The target was subunit F of an archaeal A-type ATP synthase: MKVGVVGDRETAIGFRLAGLTDVYEVKNDEEAVKAINELANNENIAFIIITERIAESIKDKLKNINKVIVEIPDKHGKLERIDPVKELIRKAIGVSMK

The starting design was an 81-residue minibinder: DDDDDDIDLEDLMEYNQEVMSKLFKHIQKFAEAIEELDKKDKKKKKKLKEELKEMLDLLIDVLGKFYDSVKKLEELIKDSS

Predicted complex (target, then binder):
């Protein structure tokens, strides 16, 4: 099982330097949606890391994705978003994880 | 500081450190969720716990690779100064 990554140039460079291969650099929402769909349909991808700004920009499309989404900041800093990992755990366990 | 205007490597290192910090926080959340499942009825949640452990192991691997990458960036910045 592997990890997929969707991010901007600096994010993609960082993960490629770390040795990951399923890394998509995307420049707009259309590319982001295509990358997310490819990763979601790949049975070798356990979960998808995506930057917060991209996730916010395509949030309506992310709702249809069946794989776990893990969010990280981009080079422009954090966003205030509901963390999908916290929501998954809260719904599955019924406990607040803060 | 006379180090210069080679901001790309230093900016990349600062960003990668921020990514590592967030990945570590995700690891903590998965570890805490696994502990909560151990407190509850394990039989009903065994599949979820196994999924969380797999994701935790993958995140730990990614974090270790990022740490090694950051150490290499630090060496490049020192050598270029």
């Amino acid at each position: 099982m592997k990890v997929g990554v969707v991010g901007d140039r600096e994010t993609a460079i960082g993960f490629r330097l770390a040795g990951l291969t399923d890394v998509y650099e995307v420049k707009n929402d259309e590319e982001a949606v295509k990358a997310i769909n490819e990763l979601a349909n790949n049975e070798n991808i356990a979960f998808i890391i995506i930057t917060e700004r991209i996730a916010e920009s395509i949030k309506d499309k992310l709702k249809n994705i069946n794989k776990v989404i893990v969010e990280i900041p981009d080079k422009h800093g954090k966003l205030e978003r509901i963390d999908p990992v916290k929501e998954l755990i809260r719904k599955a366990i019924g406990v607040s994880m803060k | 500081d006379d180090d210069d205007d080679d901001i790309d490597l230093e900016d990349l290192m600062e960003y990668n450190q921020e990514v590592m910090s967030k990945l570590f926080k995700h690891i903590q959340k998965f570890a805490e969720a696994i502990e909560e499942l151990d407190k509850k009825d394990k039989k009903k949640k065994k599949k979820l716990k196994e999924e969380l452990k797999e994701m935790l192991d993958l995140l730990i691997d990614v974090l270790g690779k990022f740490y090694d990458s950051v150490k290499k960036l630090e060496e490049l910045i020192k050598d270029s100064s």

The site was a largely hydrophobic surface formed by the target's helix from Arg9 to Ala18, its strand from Val70 to Ile72, its helix from Val85 to Ile93, and neighbours such as Val3 and Phe47. Charged residues, including Glu52 and Asp83, lay among them, and the binder set two helices against this surface. All structures and binding effects described here were computed, and none is an experimental finding.

The first trial made the swap L58E in the binder's second helix, where Leu58 lay against the target's Met1, Val3 and Phe47. The variant showed far poorer predicted binding than the starting design, and no reliable bound arrangement emerged. A carboxylate among these nonpolar side chains would have to shed water without gaining a partner, which probably explained the loss. Leu58 was kept.

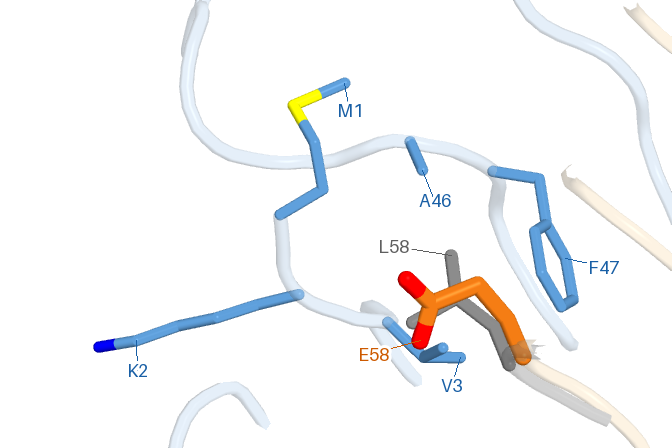
L58E beside the target's Met1, Val3 and Phe47, with the old side chain gray, the new one orange and target residues blue. Each close-up shows one of several predicted models, with close polar atoms joined by dashes; a bond that most other predictions lack is treated as absent in the text.

The second trial, E36K, reversed a charge on the first helix, where Glu36 only grazed the target's Ile93. The prediction placed it below the starting design. The lysine rested more fully on Ile93, so the contacts did not explain the decline, and the swap was dropped.

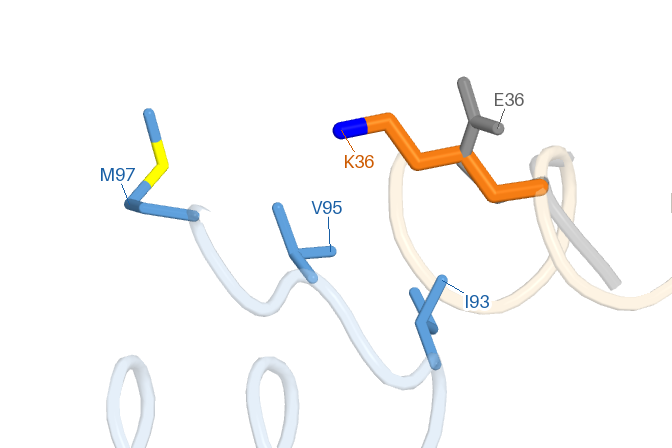
E36K near the target's Ile93, Val95 and Met97.

The third trial was F66P. The binder's Phe66 covered Gly14, Phe15 and Ala18 on a target helix. With proline there, the binder was expected to grip far more loosely, and it could not be placed with confidence. Proline removed a broad ring suited to lying over small residues, and it also lacks the amide hydrogen that a helix needs. Either could have been responsible, and Phe66 stayed.

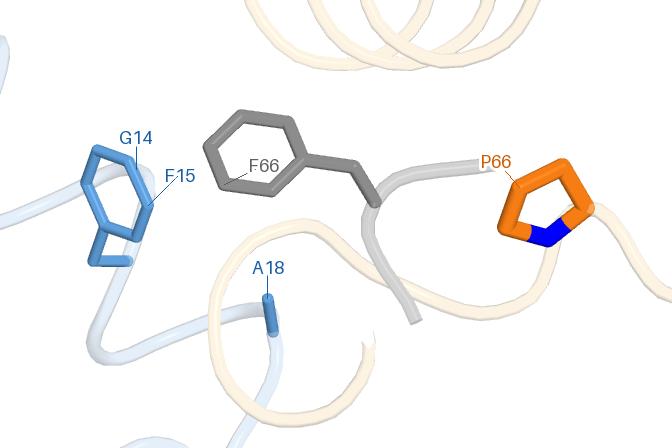
F66P, laid onto the earlier design's pose, with the target's Gly14, Phe15 and Ala18.

The fourth trial, E32D, shortened a first-helix side chain that brushed the target's Met97. The predicted result was essentially no change in binding. Aspartate brushed Met97 too, although the binder's Leu12 lost touch with the target's Ile13. Keeping the same charge at so marginal a contact apparently mattered little, and the swap was not adopted.

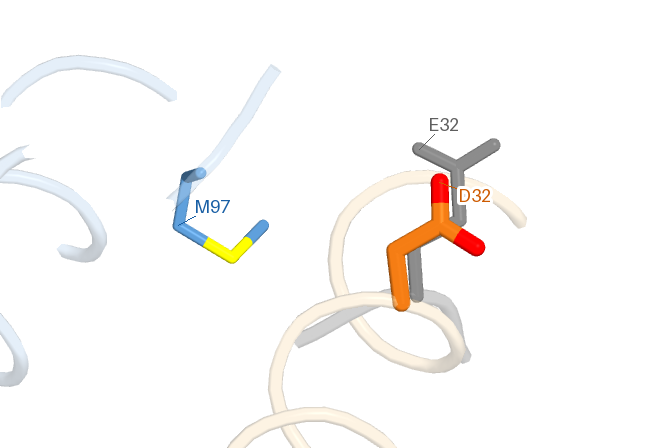
E32D beside the target's Met97.

The fifth trial combined E32G, at that same position, with K45F on the second helix, where Lys45 formed a hydrogen bond to the backbone of the target's Ala92. This binder was predicted to underperform the starting design. Gly32 made no lasting contact, Phe45 only skimmed Ala92, and the binder's Lys29 slipped off the target's Val85. Glycine may have loosened the helix, or the ring may have suited this edge poorly. The effects could not be separated, and both swaps were dropped.

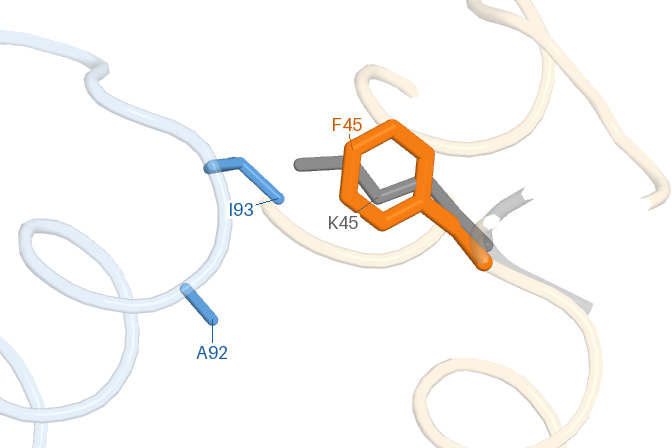
K45F near the target's Ala92 and Ile93.

The sixth trial, S69I, altered a second-helix serine that lightly touched the target's Leu17 and Ala18. Its computed effect was to weaken binding greatly, leaving no trustworthy model of the complex. Isoleucine may have been too bulky for the space, or the hydroxyl may have been missed. Ser69 remained.

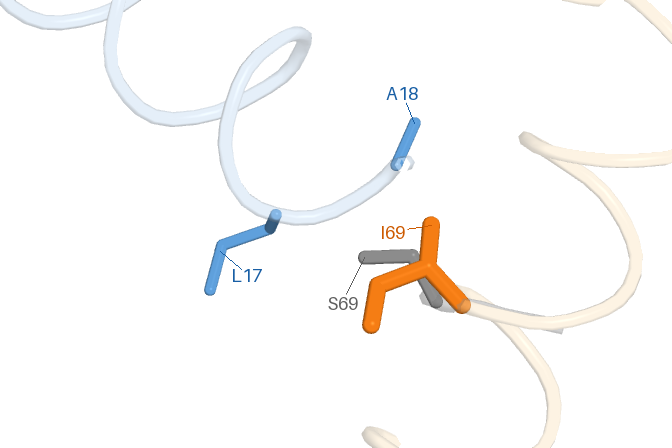
S69I beside the target's Leu17 and Ala18.

The seventh trial was L48F, on the second helix, where Leu48 rested on the target's Ala92. The variant showed better predicted binding. The ring kept Ala92 and also reached Leu88, while the binder's Ile7 settled against the target's Arg9. Covering more of this hydrophobic helix face was the likely benefit, and the variant became the best design so far.

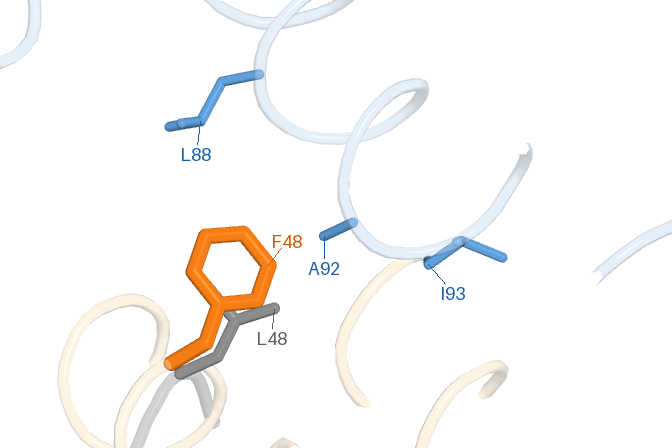
L48F with the target's Leu88, Ala92 and Ile93.

The eighth trial paired H26N with K42D. On the first helix, His26 lay against the target's Val70 and Val85 and formed a hydrogen bond to the backbone of Glu71, whereas Lys42 had no regular partner on the target. The prediction put the pair below the best design so far. Asn26 kept only Val70, and Asp42 stayed clear of the target. The missing backbone bond was a plausible cause, though the charge reversal could have contributed. Neither swap was kept.

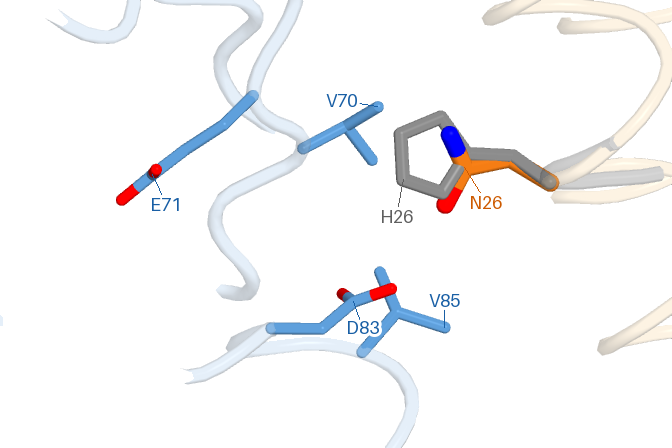
H26N among the target's Val70, Glu71, Asp83 and Val85.

The ninth trial made F24R and V62I. Phe24, on the first helix, had no persistent target contact, while Val62, on the second, sat against the target's Val3, Phe15 and Leu20. With both swaps, the binder was expected to grip more tightly than the best design so far. Arg24 also stayed off the target, and Ile62 touched Val3 and Leu20 but no longer Phe15. Elsewhere, the binder's Asp4 gained a backbone hydrogen bond with the target's Arg9, and its Glu18 left the target's Pro73. Isoleucine may have filled the hollow better, or arginine may have suited a position away from the interface, but neither could be credited alone. Both were carried forward.

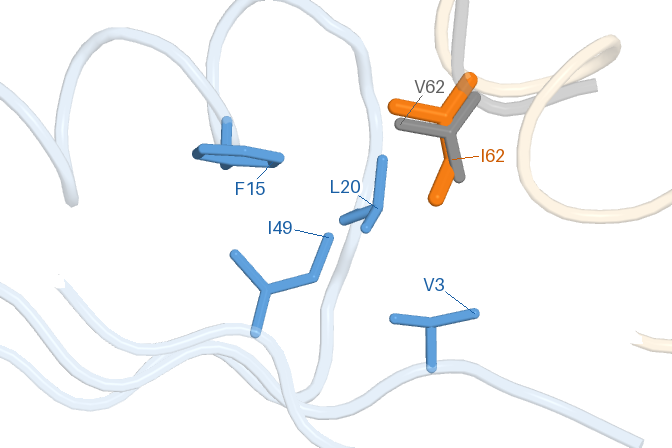
V62I with the target's Val3, Phe15, Leu20 and Ile49.

The tenth trial joined H26N to F30M, one helical turn away. His26 now touched the target's Val70 and bonded to the Glu71 backbone, and Phe30 leaned on Val85. The predicted result was a loss of binding relative to the best design so far. Both new side chains lay on Val85, and the links from position 26 to the target strand were gone. That again suggested a role for histidine, although methionine might also have been a poorer cover than the ring. The pair was discarded.

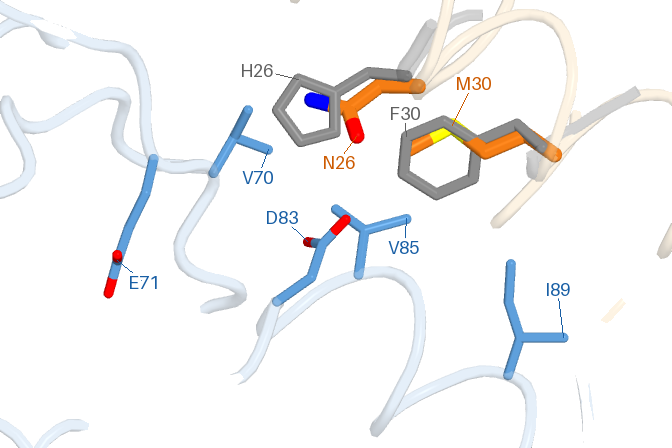
H26N and F30M near the target's Val70, Glu71, Val85 and Ile89.

The eleventh trial, L23F, enlarged a first-helix residue that just reached the target's Ile72. The binder was predicted to underperform the best design so far by a wide margin. Yet the ring met the target's Phe15 and Ile49, and the binder's Phe48 added Ile89 and Ile93, while its Tyr15 lost the target's Glu10. The ring may have wedged into a space too tight for it and shifted the helices, so that added contacts did not mean a better fit. Leu23 was retained.

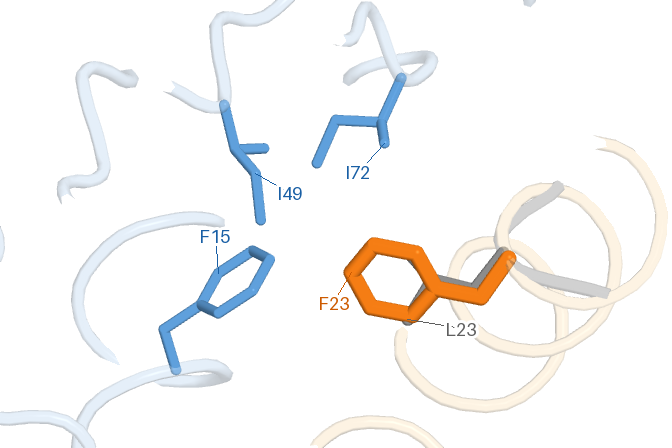
L23F with the target's Phe15, Ile49 and Ile72.

The twelfth trial made L37I and K45L. The binder's Leu37 lay on the target's Ile93, and Lys45 bonded to the Ala92 backbone. Together the swaps left predicted binding about as it was. Ile37 still covered Ile93, while Leu45 gave up the hydrogen bond and touched Ser96 instead. That bond therefore seemed dispensable, unless the swaps offset each other. The best design so far was unchanged.

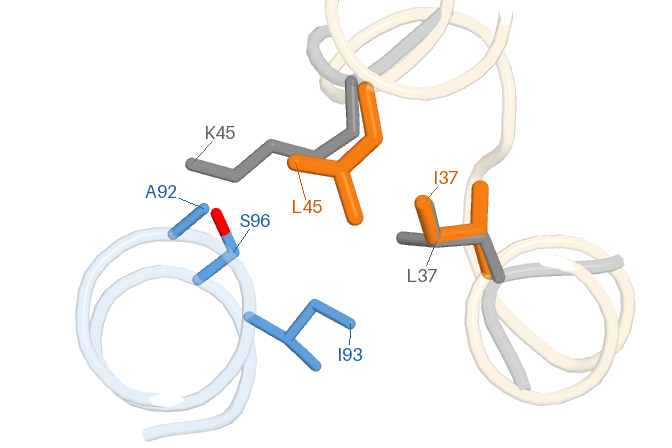
K45L and L37I near the target's Ala92, Ile93 and Ser96.

The thirteenth trial combined L23F with I77A. Leu23 made its slight contact with the target's Ile72, and Ile77, late in the second helix, did not engage the target. The variant showed far poorer predicted binding than the best design so far. Phe23 pressed on the target's Phe15, Ile49 and Ile72, while Ala77 stayed away. The binder's Tyr15 again lost Glu10, and its Asp4 and Ile7 left Arg9. Since L23F alone had fared similarly, crowding by the ring was the likeliest reason. Both swaps were dropped.

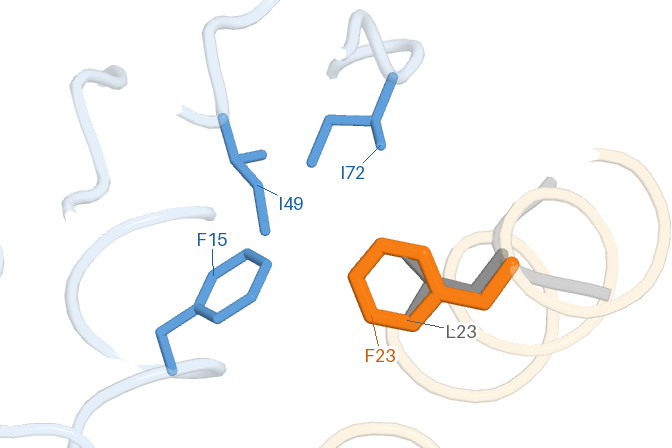
L23F beside the target's Phe15, Ile49 and Ile72.

The fourteenth trial made K29T and S69T. On the first helix, Lys29 formed a salt bridge with the target's Asp83 and lay against Val85 and Lys86. Ser69 lightly touched Leu17 and Ala18. The prediction placed this pair above the best design so far. Thr29 lost the salt bridge and only skimmed Val85, Lys86 and Ile89, while Thr69 settled onto Leu17. The binder's Ile62 regained the target's Phe15, though the contacts with Arg9 lapsed. Threonine at 69, smaller than the isoleucine tried earlier, may have added packing while keeping a hydroxyl. Removing Lys29 may also have eased repulsion from Lys86. Their separate shares were unknown, and both were carried forward.

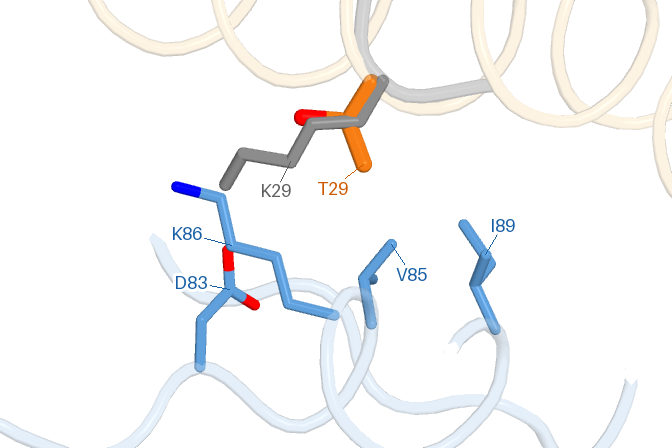
K29T with the target's Asp83, Val85, Lys86 and Ile89.

The fifteenth trial tested H26N alone, replacing the histidine that touched the target's Val70 and bonded to the Glu71 backbone. The binder was expected to grip more loosely than the best design so far. Asn26 made only glancing contact with Val70, Glu71, Asp83 and Val85, and the binder's Lys22 switched its salt bridge from the target's Glu52 to Asp83. Here the loss belonged to a single swap. Asparagine can form hydrogen bonds, but it was probably too short to hold the strand as histidine did. His26 stayed.

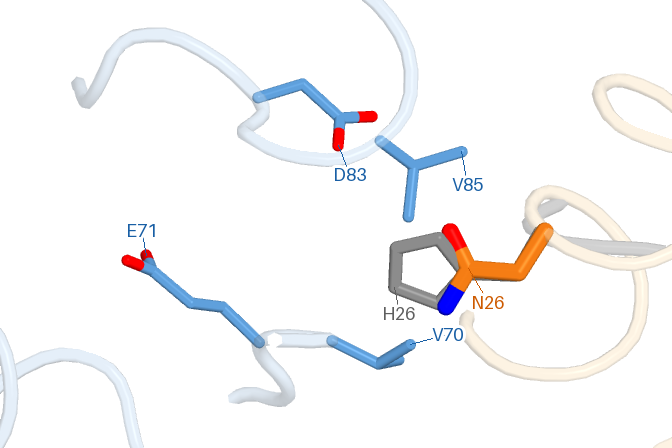
H26N near the target's Val70, Glu71, Asp83 and Val85.

The sixteenth trial combined H26N with D5L, in the loop at the start of the binder. Asp5 grazed the target's Arg9, and His26 held Val70 and Glu71 as before. The predicted result was weaker binding than in the best design so far. Leu5 found no stable contact, Asn26 again sat loosely, and Lys22 again traded Glu52 for Asp83. Leucine evidently did not make up for the histidine, and neither swap was adopted.

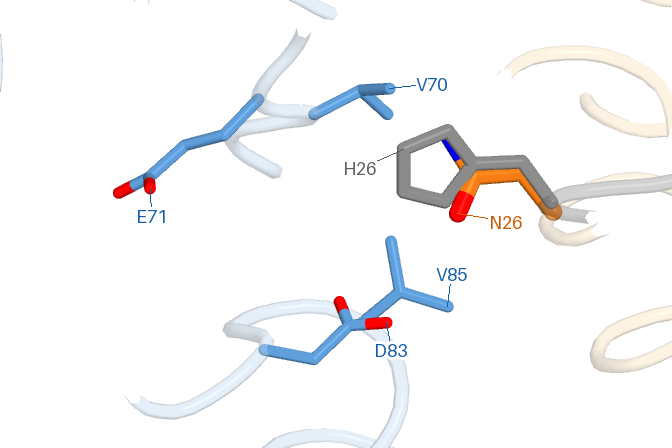
H26N with the target's Val70, Glu71, Asp83 and Val85.

The best design overall came from the fourteenth trial and carried F24R, K29T, L48F, V62I and S69T. It was predicted to bind far better than the starting design, with a confidently modelled interface. Its sequence was: DDDDDDIDLEDLMEYNQEVMSKLRKHIQTFAEAIEELDKKDKKKKKKFKEELKEMLDLLIDILGKFYDTVKKLEELIKDSS

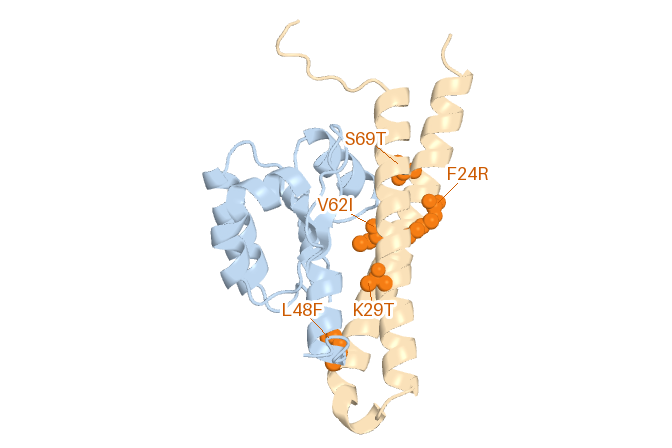
The final complex, with the target pale blue, the binder pale orange and side chains that differ from the start as orange spheres.

For this target, the predictions favored a hydrophobic face on the binder's second helix. Leu58 covered the target's Val3 and Phe47, Phe66 spanned Gly14, Phe15 and Ala18, and an aromatic ring at 48 reached Leu88 and Ala92. Ile62, against Val3, Phe15 and Leu20, and the small Thr69, against Leu17, also belonged to this face, though each arrived with another swap.

On the first helix, the predictions favored histidine at 26, bonded to the backbone of the target's Glu71, and leucine over phenylalanine at 23. The binder's Tyr15, with hydrogen bonds to Thr11 and the Pro73 backbone, and its Lys22, paired with Glu52, also carried the modelled interface but were never varied. The salt bridge from position 29 and the hydrogen bond from position 45 appeared expendable. The predictions argued against a negative charge at 58, proline at 66, isoleucine at 69, a bulky ring at 23, asparagine at 26 and lysine at 36.